# Fitting an antibody to an ACT domain

An arginine near the start of the target chain stands out at this site, held between two acidic side chains of the starting antibody. The target is an ACT domain-containing protein from Methylococcales, and the site spans its strands, helices and loops.

Target sequence: MRLPIIITASSNDHLLNNIMQFFLTQKVHISNVTLHTASDATATLLLSVHITDIQQLESLLEKALHLTGIINATRKK

Starting antibody Fv: VH: EVQLVQSGAEVKKPGESLKISCKGSGYNFGYYNVGWVRQMPGKGLEWMGFILPLVSYTNYAPSFQGQVTISADKSISTAYLQWSSLKASDTAMYYCARDIGKDFELALESWGQGTLVTVSS VL: DIQMTQSPSSLSASVGDRVTITCRASQSIEDDLAWYQQKPGKAPKLLIYAASTLQSGVPSRFSGSGSGTDFTLTISSLQPEDFATYYCQQWYGAYQTFGQGTKVEIK

Modelled complex:
Amino acid sequence: MRLPIIITASSNDHLLNNIMQFFLTQKVHISNVTLHTASDATATLLLSVHITDIQQLESLLEKALHLTGIINATRKK
Amino acid sequence: EVQLVQSGAEVKKPGESLKISCKGSGYNFGYYNVGWVRQMPGKGLEWMGFILPLVSYTNYAPSFQGQVTISADKSISTAYLQWSSLKASDTAMYYCARDIGKDFELALESWGQGTLVTVSS
Amino acid sequence: DIQMTQSPSSLSASVGDRVTITCRASQSIEDDLAWYQQKPGKAPKLLIYAASTLQSGVPSRFSGSGSGTDFTLTISSLQPEDFATYYCQQWYGAYQTFGQGTKVEIK
């Protein structure tokens, strides 16, 4: 199942790299990744992930929220 | 102004290696996907894959996985498409393109001029 | 993989005609669809994204509609510069795919 995910974080290349490395270690296929930065020094990382288990997604989002510099991690409605 | 400038046309023989380039300007290169699209003579467009240069994340179409390498060098704002051993069937026009860069939109907004690759004996 | 099928593969029309081109996905792609125009010897040009959103700088005679599996590109009044091949593209699936193209020729 394809699930769009929105991650808001500080606009910092090192942090954004760490966020991507986190998702790459989670055995999910990422078909889409885009990045948007704002004037308030925040960044939004938009991921389309393909998973087979909704509990896998919930676990992913909870783990992501514990990364330093993450402001929010949610599914797109 | 966003621009993608590709390397010049190539004439190669089967078995030779090749690396073609796509240099982006007018935007933060690392933050946007660069896609590669093949068009064989007289044929339609084929999506080959993309790279997000910030993290070197790549996604390949299944028919191109293991057939080509997509890479990027952020320090010179350049993406690459590479073959280790060309075949005559690799004769085509190759485009690079950058996505819109917002709202999960992967539509290809900005395109390079294309690189014609001719592989013949 | 999601297959994209365009209809017709070619058509002939006169300047001023209303032209419609369809694109069908093998499964629902929601509105993750774009339309491109390509003229001979040139790179494709984005016309429409998100199924119906007109790209900046594209004439308002172009419009897109549809969602799910069935999509339509419409040119309300064909102009001489609209001779081209038109492609749809989806990015809903694990891998992106193009339709096979529709060539528009003037009678």
């Amino acid at each position: 199942m394809r699930l769009p995910i929105i991650i808001t974080a500080s606009s910092n290349d090192h942090l954004l790299n760490n966020i991507m490395q986190f998702f790459l270690t989670q055995k999910v296929h990422i078909s889409n990744v885009t990045l948007h930065t704002a004037s308030d020094a925040t960044a939004t990382l938009l991921l389309s992930v393909h998973i087979t288990d909704i509990q896998q997604l919930e676990s992913l989002l909870e783990k992501a929220l514990h990364l330093t510099g993450i402001i929010n991690a949610t599914r797109k409605k | 102004e966003v621009q993608l400038v590709q390397s010049g046309a190539e004439v190669k023989k089967p078995g030779e290696s090749l690396k073609i380039s796509c240099k982006g300007s007018g935007y933060n290169f690392g933050y946007y996907n660069v896609g590669w699209v093949r068009q064989m003579p007289g044929k339609g467009l084929e999506w080959m894959g993309f790279i997000l240069p910030l993290v070197s994340y790549t996604n390949y179409a299944p028919s191109f996985q293991g057939q080509v390498t997509i890479s990027a060098d952020k320090s010179i704002s350049t993406a690459y498409l590479q073959w280790s051993s060309l075949k005559a069937s690799d004769t085509a026009m190759y485009y690079c393109a950058r996505d819109i860069g917002k709202d999960f939109e992967l539509a290809l907004e900005s395109w390079g001029q294309g690189t014609l690759v001719t592989v013949s004996s | 993989d999601i297959q994209m099928t365009q209809s017709p593969s070619s058509l002939s029309a006169s300047v001023g005609d209303r032209v419609t081109i369809t694109c069908r996905a093998s499964q629902s792609i929601e509105d993750d669809l774009a339309w491109y125009q390509q003229k001979p010897g040139k790179a494709p040009k984005l016309l429409i994204y998100a199924a119906s959103t007109l790209q900046s700088g594209v004439p308002s005679r172009f419009s897109g509609s549809g969602s799910g599996t069935d999509f339509t590109l419409t040119i309300s009044s064909l102009q001489p510069e609209d001779f081209a091949t038109y492609y749809c593209q989806q990015w809903y699936g694990a891998y992106q795919t193009f339709g096979q193209g529709t060539k528009v020729e003037i009678k």

HC and LC mark the antibody's heavy and light chains, each numbered sequentially. All structures and effects on binding are computed, not measured: each verdict reflects how a structure prediction model scores the interface. Every round edits the parent sequence, the best design so far.

## The heavy chain near the target's helices

Problem: In round 1, HC L54 in CDR-H2 rests against target D13 and L16. What does L54Y do?

Solution: The score is about level, so the parent sequence stays. Tyrosine hydrogen-bonds to target D13 and packs on L16 and L35, while HC V55 gains contact with target L16. The ring fits, without a clear advantage.

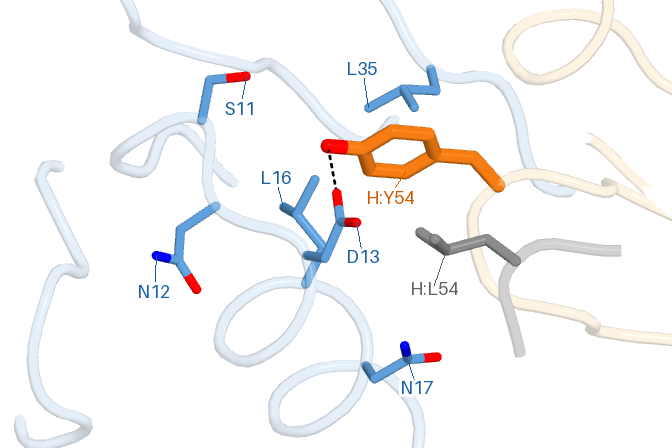
HC L54Y near target D13, L16 and L35, with the old side chain gray, the new one orange and target residues blue. These views use one predicted model apiece and draw its polar contacts as dashes; a bond that most other predictions lack is treated as absent in the text.

Problem: HC Y31 in CDR-H1 hydrogen-bonds to target D13 and lies against D13, L35 and T37. How does Y31P fare in round 2?

Solution: It is expected to be a weaker binder and is dropped. The model cannot place it reliably. Proline lacks the aromatic ring and hydroxyl and constrains the backbone, any of which could matter.

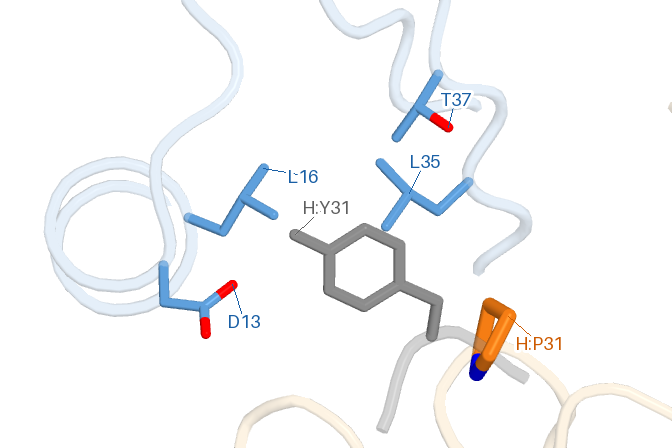
HC Y31P near target D13, L35 and T37.

Problem: Round 3 combines HC Y31I, HC Y57L and LC A94N. Besides Y31's contacts, this affects Y57, which covers target M20, L24 and I30 and bonds to the I30 backbone, and A94, whose backbone bonds to target H29. What follows?

Solution: The variant is far inferior by the score, with no dependable pose, and is discarded. Removing two tyrosines plausibly costs both packing and hydrogen bonds, but the three effects cannot be separated.

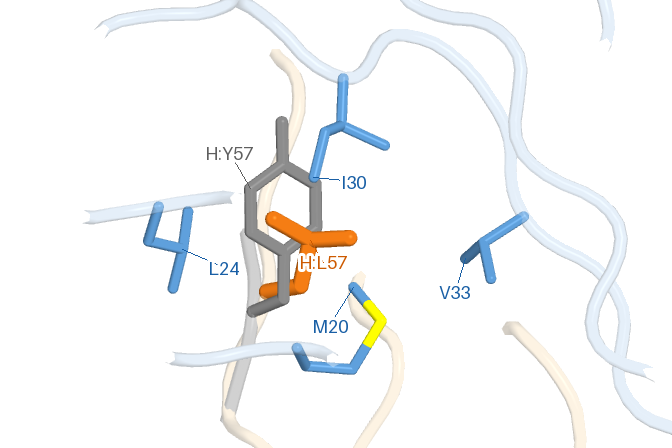
HC Y57L near target M20, L24 and I30.

## Along the target's strands

Problem: LC W91 in CDR-L3 only grazes target N32. Does W91H change anything in round 4?

Solution: Predicted binding is essentially unchanged, and the parent sequence stands. Histidine makes no consistent target contact, suggesting that the larger ring contributes little.

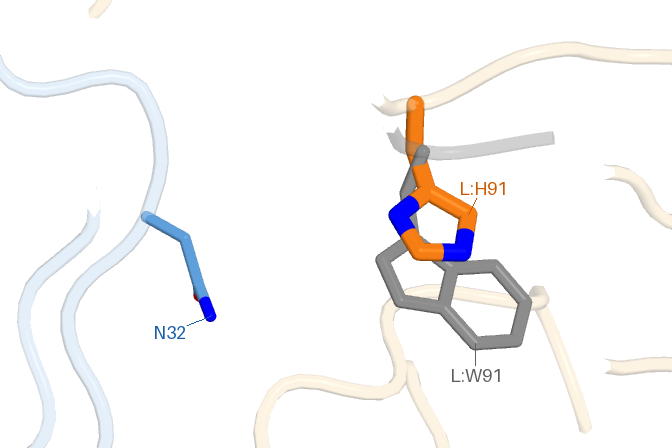
LC W91H near target N32.

Problem: HC N33 hydrogen-bonds to the target's V33 backbone, HC D99 brushes target T34, and LC G93 brushes target S31 and H50. What happens with HC N33W, HC D99N and LC G93H in round 5?

Solution: This is expected to be a much weaker binder and is set aside. No trustworthy pose emerges. Two small residues become bulky and a charge disappears, so several causes are possible.

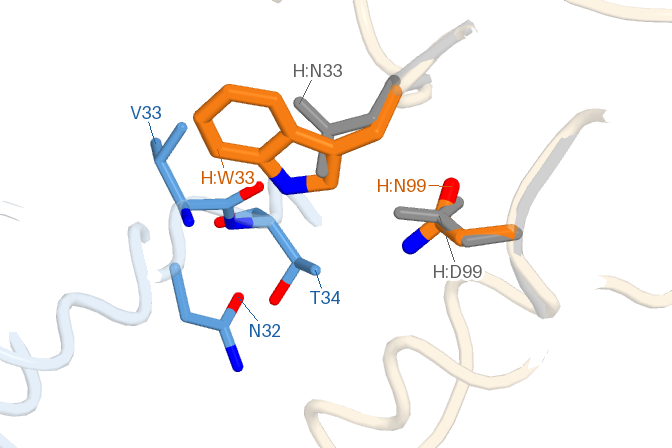
HC N33W and D99N near target N32, V33 and T34, with the variant laid onto the earlier design's pose.

Problem: Round 6 changes only that asparagine beside target V33. What comes of HC N33Y?

Solution: By the score it is far inferior, and N33 stays. The binding pose is uncertain. A short amide probably suits this strand's backbone where a large ring cannot fit, which could also account for round 5.

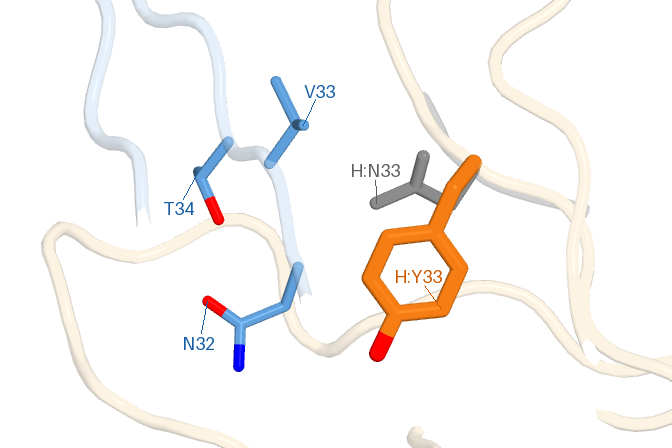
HC N33Y near target N32, V33 and T34.

Problem: HC N59 in CDR-H2 lightly touches target H29, I30 and S31. What is the effect of N59Y in round 7?

Solution: A much weaker binder is expected, so N59 remains. Without a reliable pose the cause is unclear, though crowding is plausible. Light contact need not mean spare room.

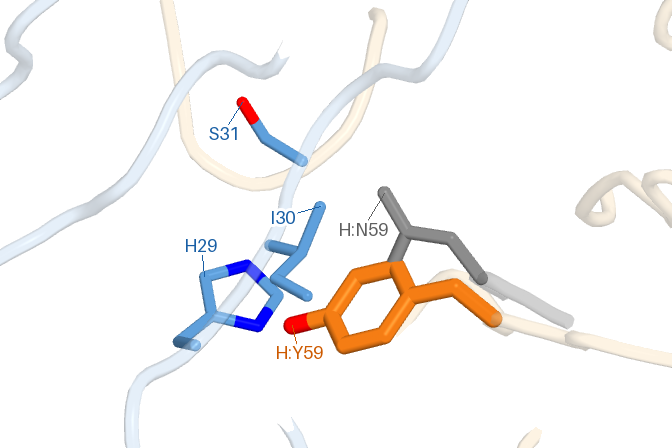
HC N59Y near target H29, I30 and S31.

## Across both chains

Problem: Round 8 makes HC Y31R, HC D103W and LC A94V. The old residues respectively meet target D13, L35 and T37, skim L46 and K76, and bond to H29. How does the trio do?

Solution: It is far inferior by the score and is not kept. Arginine could in principle pair with target D13, but there is no credible pose to show this or to single out an edit.

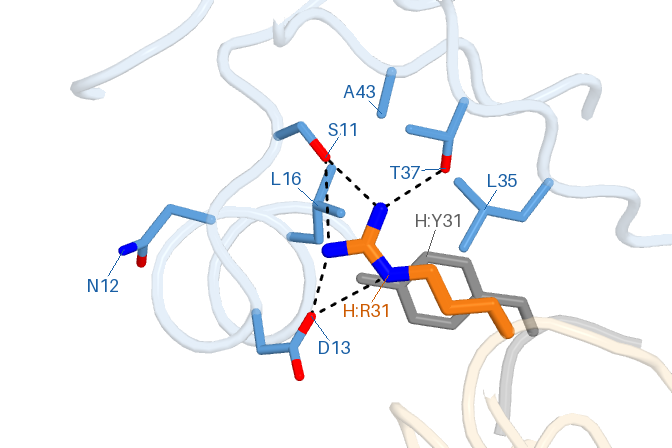
HC Y31R near target D13, L35 and T37.

Problem: Round 9 tries HC L54G, LC G93P and LC A94F. These replace the leucine on target D13 and L16, the glycine near S31 and H50, and the alanine on H29. What results?

Solution: The design is expected to be a far weaker binder and is abandoned. Its placement is unresolved. Lost packing in CDR-H2, or a stiffer and bulkier CDR-L3, might be responsible.

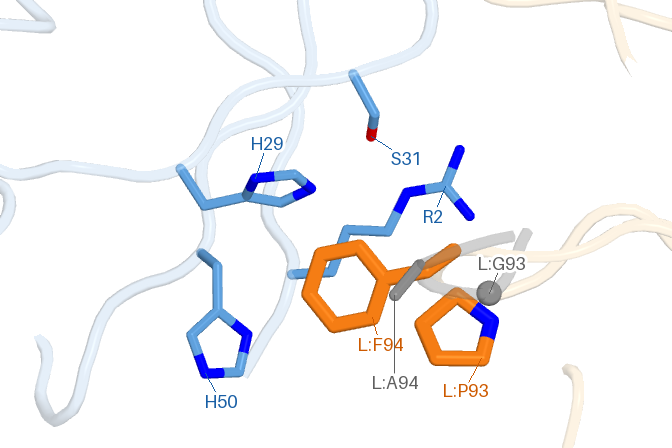
LC A94F and G93P near target H29, S31 and H50.

Problem: Round 10 joins HC L54Y, LC W91H and LC A94R, where the old residues touch target D13 and L16, N32 (faintly), and H29, respectively. What do they do together?

Solution: A much stronger binder is expected, and all three enter the parent sequence. HC Y54 bonds to target D13 and packs on D13, L16 and L35. LC R94 keeps the backbone bond to target H29 and also reaches H50, while LC H91 has no stable contact. HC D103 gains a bond to target H36 and packing on L46, and HC V55 trades target N17 for L16. The first two edits are neutral alone, which points toward A94R, but it is never tested alone and the combination may matter.

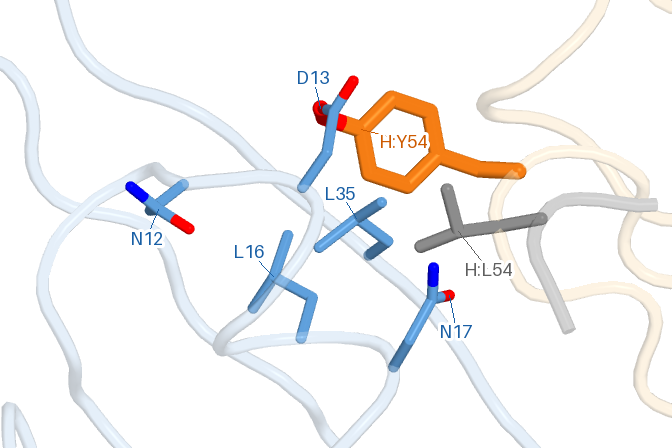
HC L54Y near target D13, L16 and L35.

Problem: HC Y54 now bonds to target D13 and lies on L16 and L35. What does Y54W do in round 11?

Solution: The variant is far inferior by the score, so tyrosine stays. Tryptophan keeps the packing but loses the bond. HC V55 regains target N17, while CDR-H3 loses D103's contacts and F104's backbone bond to target N32. Since leucine also lacks the D13 bond yet matches tyrosine in round 1, the larger ring may be shifting the fit.

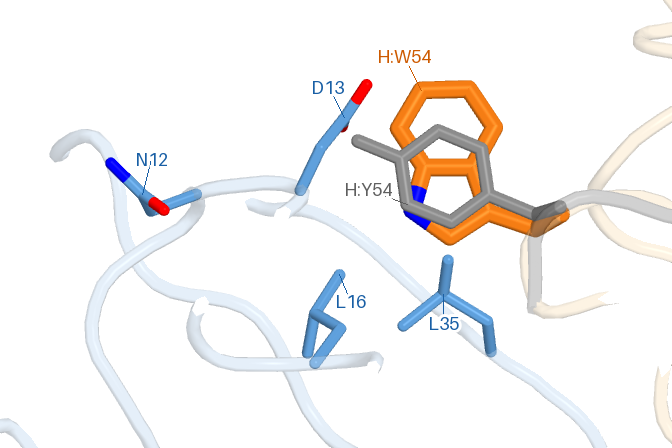
HC Y54W near target D13, L16 and L35.

Problem: LC G93 sits just within reach of target S31 and H50. How does G93D fare in round 12?

Solution: It is expected to be a much weaker binder and is rejected. Aspartate makes the same faint contacts, but neighbouring LC R94 loses its backbone bond to target H29 and its packing on H50. HC F50 also leaves target V33. The loop may need glycine's flexibility or small size, consistent with rounds 5 and 9.

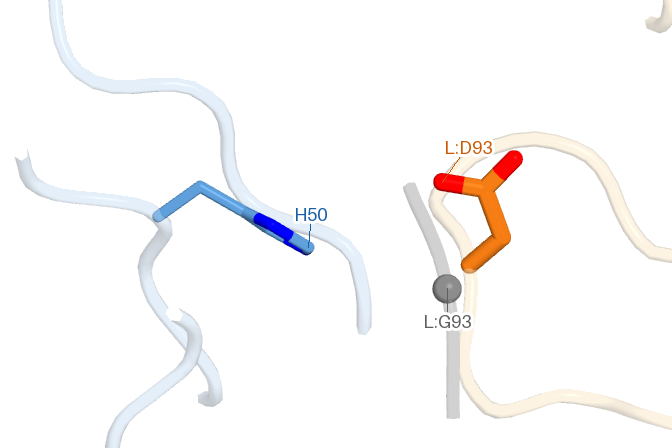
LC G93D near target H50.

## CDR-H3 and the other heavy-chain loops

Problem: HC K102 in CDR-H3 makes only glancing contact with target T34. What does K102L bring in round 13?

Solution: The design is superior by the score and becomes the parent sequence. Leucine's contact is just as faint, and HC N59 loses a bond to target H29, so the contacts do not explain the gain.

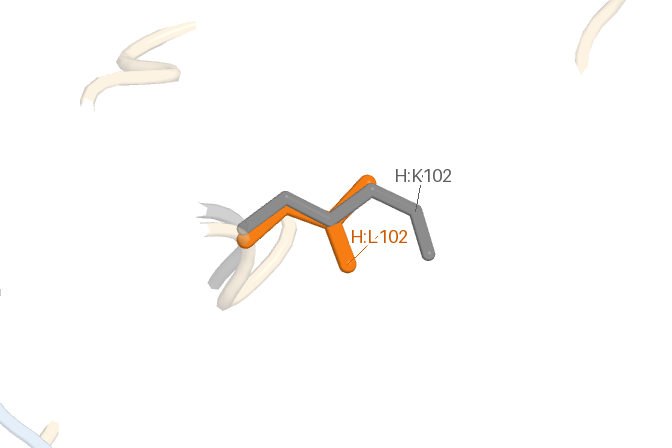
HC K102L, with no target residue close enough to be drawn.

Problem: HC L106 leans on target N32. What happens with L106P in round 14?

Solution: A stronger binder is expected, and the edit is carried forward. Proline keeps the packing while backbone hydrogen bonds rearrange: HC F104 loses those to target N32 and T34, HC L102 gains one to T34, and LC H91 gains one to target R2. Proline may steady a favourable loop shape.

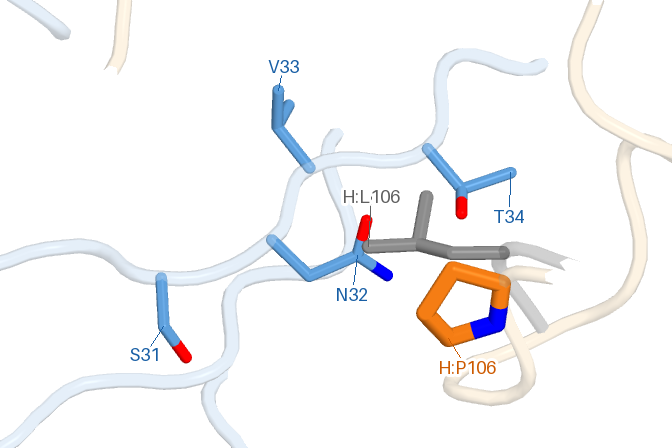
HC L106P near target S31, N32, V33 and T34.

Problem: HC Y31 rests on target L35 and T37, HC F50 on S31 and V33, and HC V55 on L16 and M20, with a backbone bond to N17. What do Y31W, F50W and V55T do in round 15?

Solution: The result is far inferior by the score, has no convincing pose and is dropped. Bigger rings may crowd the strands, and threonine puts a hydroxyl by a hydrophobic patch, but no edit is isolated.

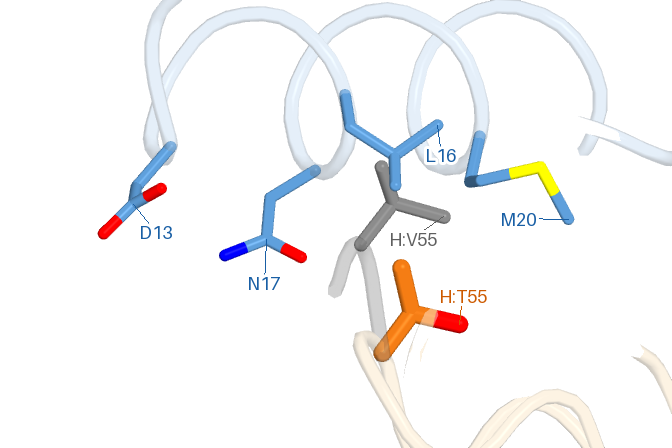
HC V55T near target L16, N17 and M20.

## What this target wants

The best design comes from round 14 and carries HC L54Y, K102L and L106P with LC W91H and A94R. It is expected to be a much stronger binder than the start, with a confidently modelled interface.

Final sequence: VH: EVQLVQSGAEVKKPGESLKISCKGSGYNFGYYNVGWVRQMPGKGLEWMGFILPYVSYTNYAPSFQGQVTISADKSISTAYLQWSSLKASDTAMYYCARDIGLDFEPALESWGQGTLVTVSS VL: DIQMTQSPSSLSASVGDRVTITCRASQSIEDDLAWYQQKPGKAPKLLIYAASTLQSGVPSRFSGSGSGTDFTLTISSLQPEDFATYYCQQHYGRYQTFGQGTKVEIK

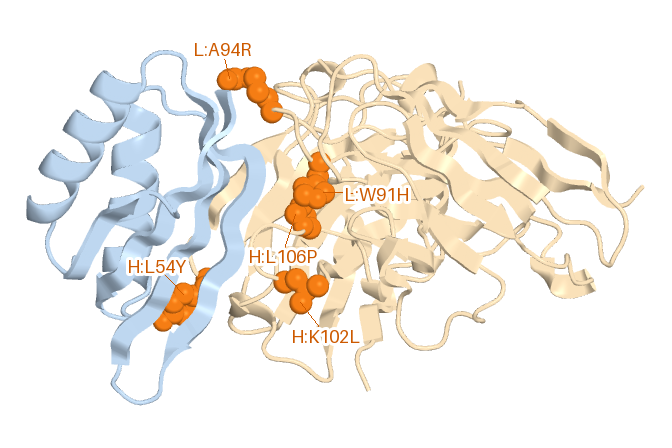
The final complex, with the target pale blue, the binder pale orange and side chains that differ from the start as orange spheres.

The predictions favor hydrophobic cover for target L16, M20 and L24, supplied by HC Y54, V55 and Y57, with HC Y31 on target L35 and T37. In the final model, HC Y54 bonds to the target's S11 backbone and framework HC K74 pairs with target D13.

Along the strands, they favor short amides at HC 33 and 59, bonding to the target's V33 and I30 backbones. CDR-H3 does best with leucine at 102 and proline at 106, while HC F104 covers target P4, L46, L47 and K76.

On the light chain, acidic E30 and D32 hold target R2, though neither is varied. Glycine at LC 93 and arginine at LC 94 form the preferred pairing beside target H29 and H50.

The predictions discourage large rings at HC 33 and 59, tryptophan at HC 54, proline at HC 31 and aspartate at LC 93. Every variant that replaces HC Y31 or LC G93 scores worse, although most carry other edits too.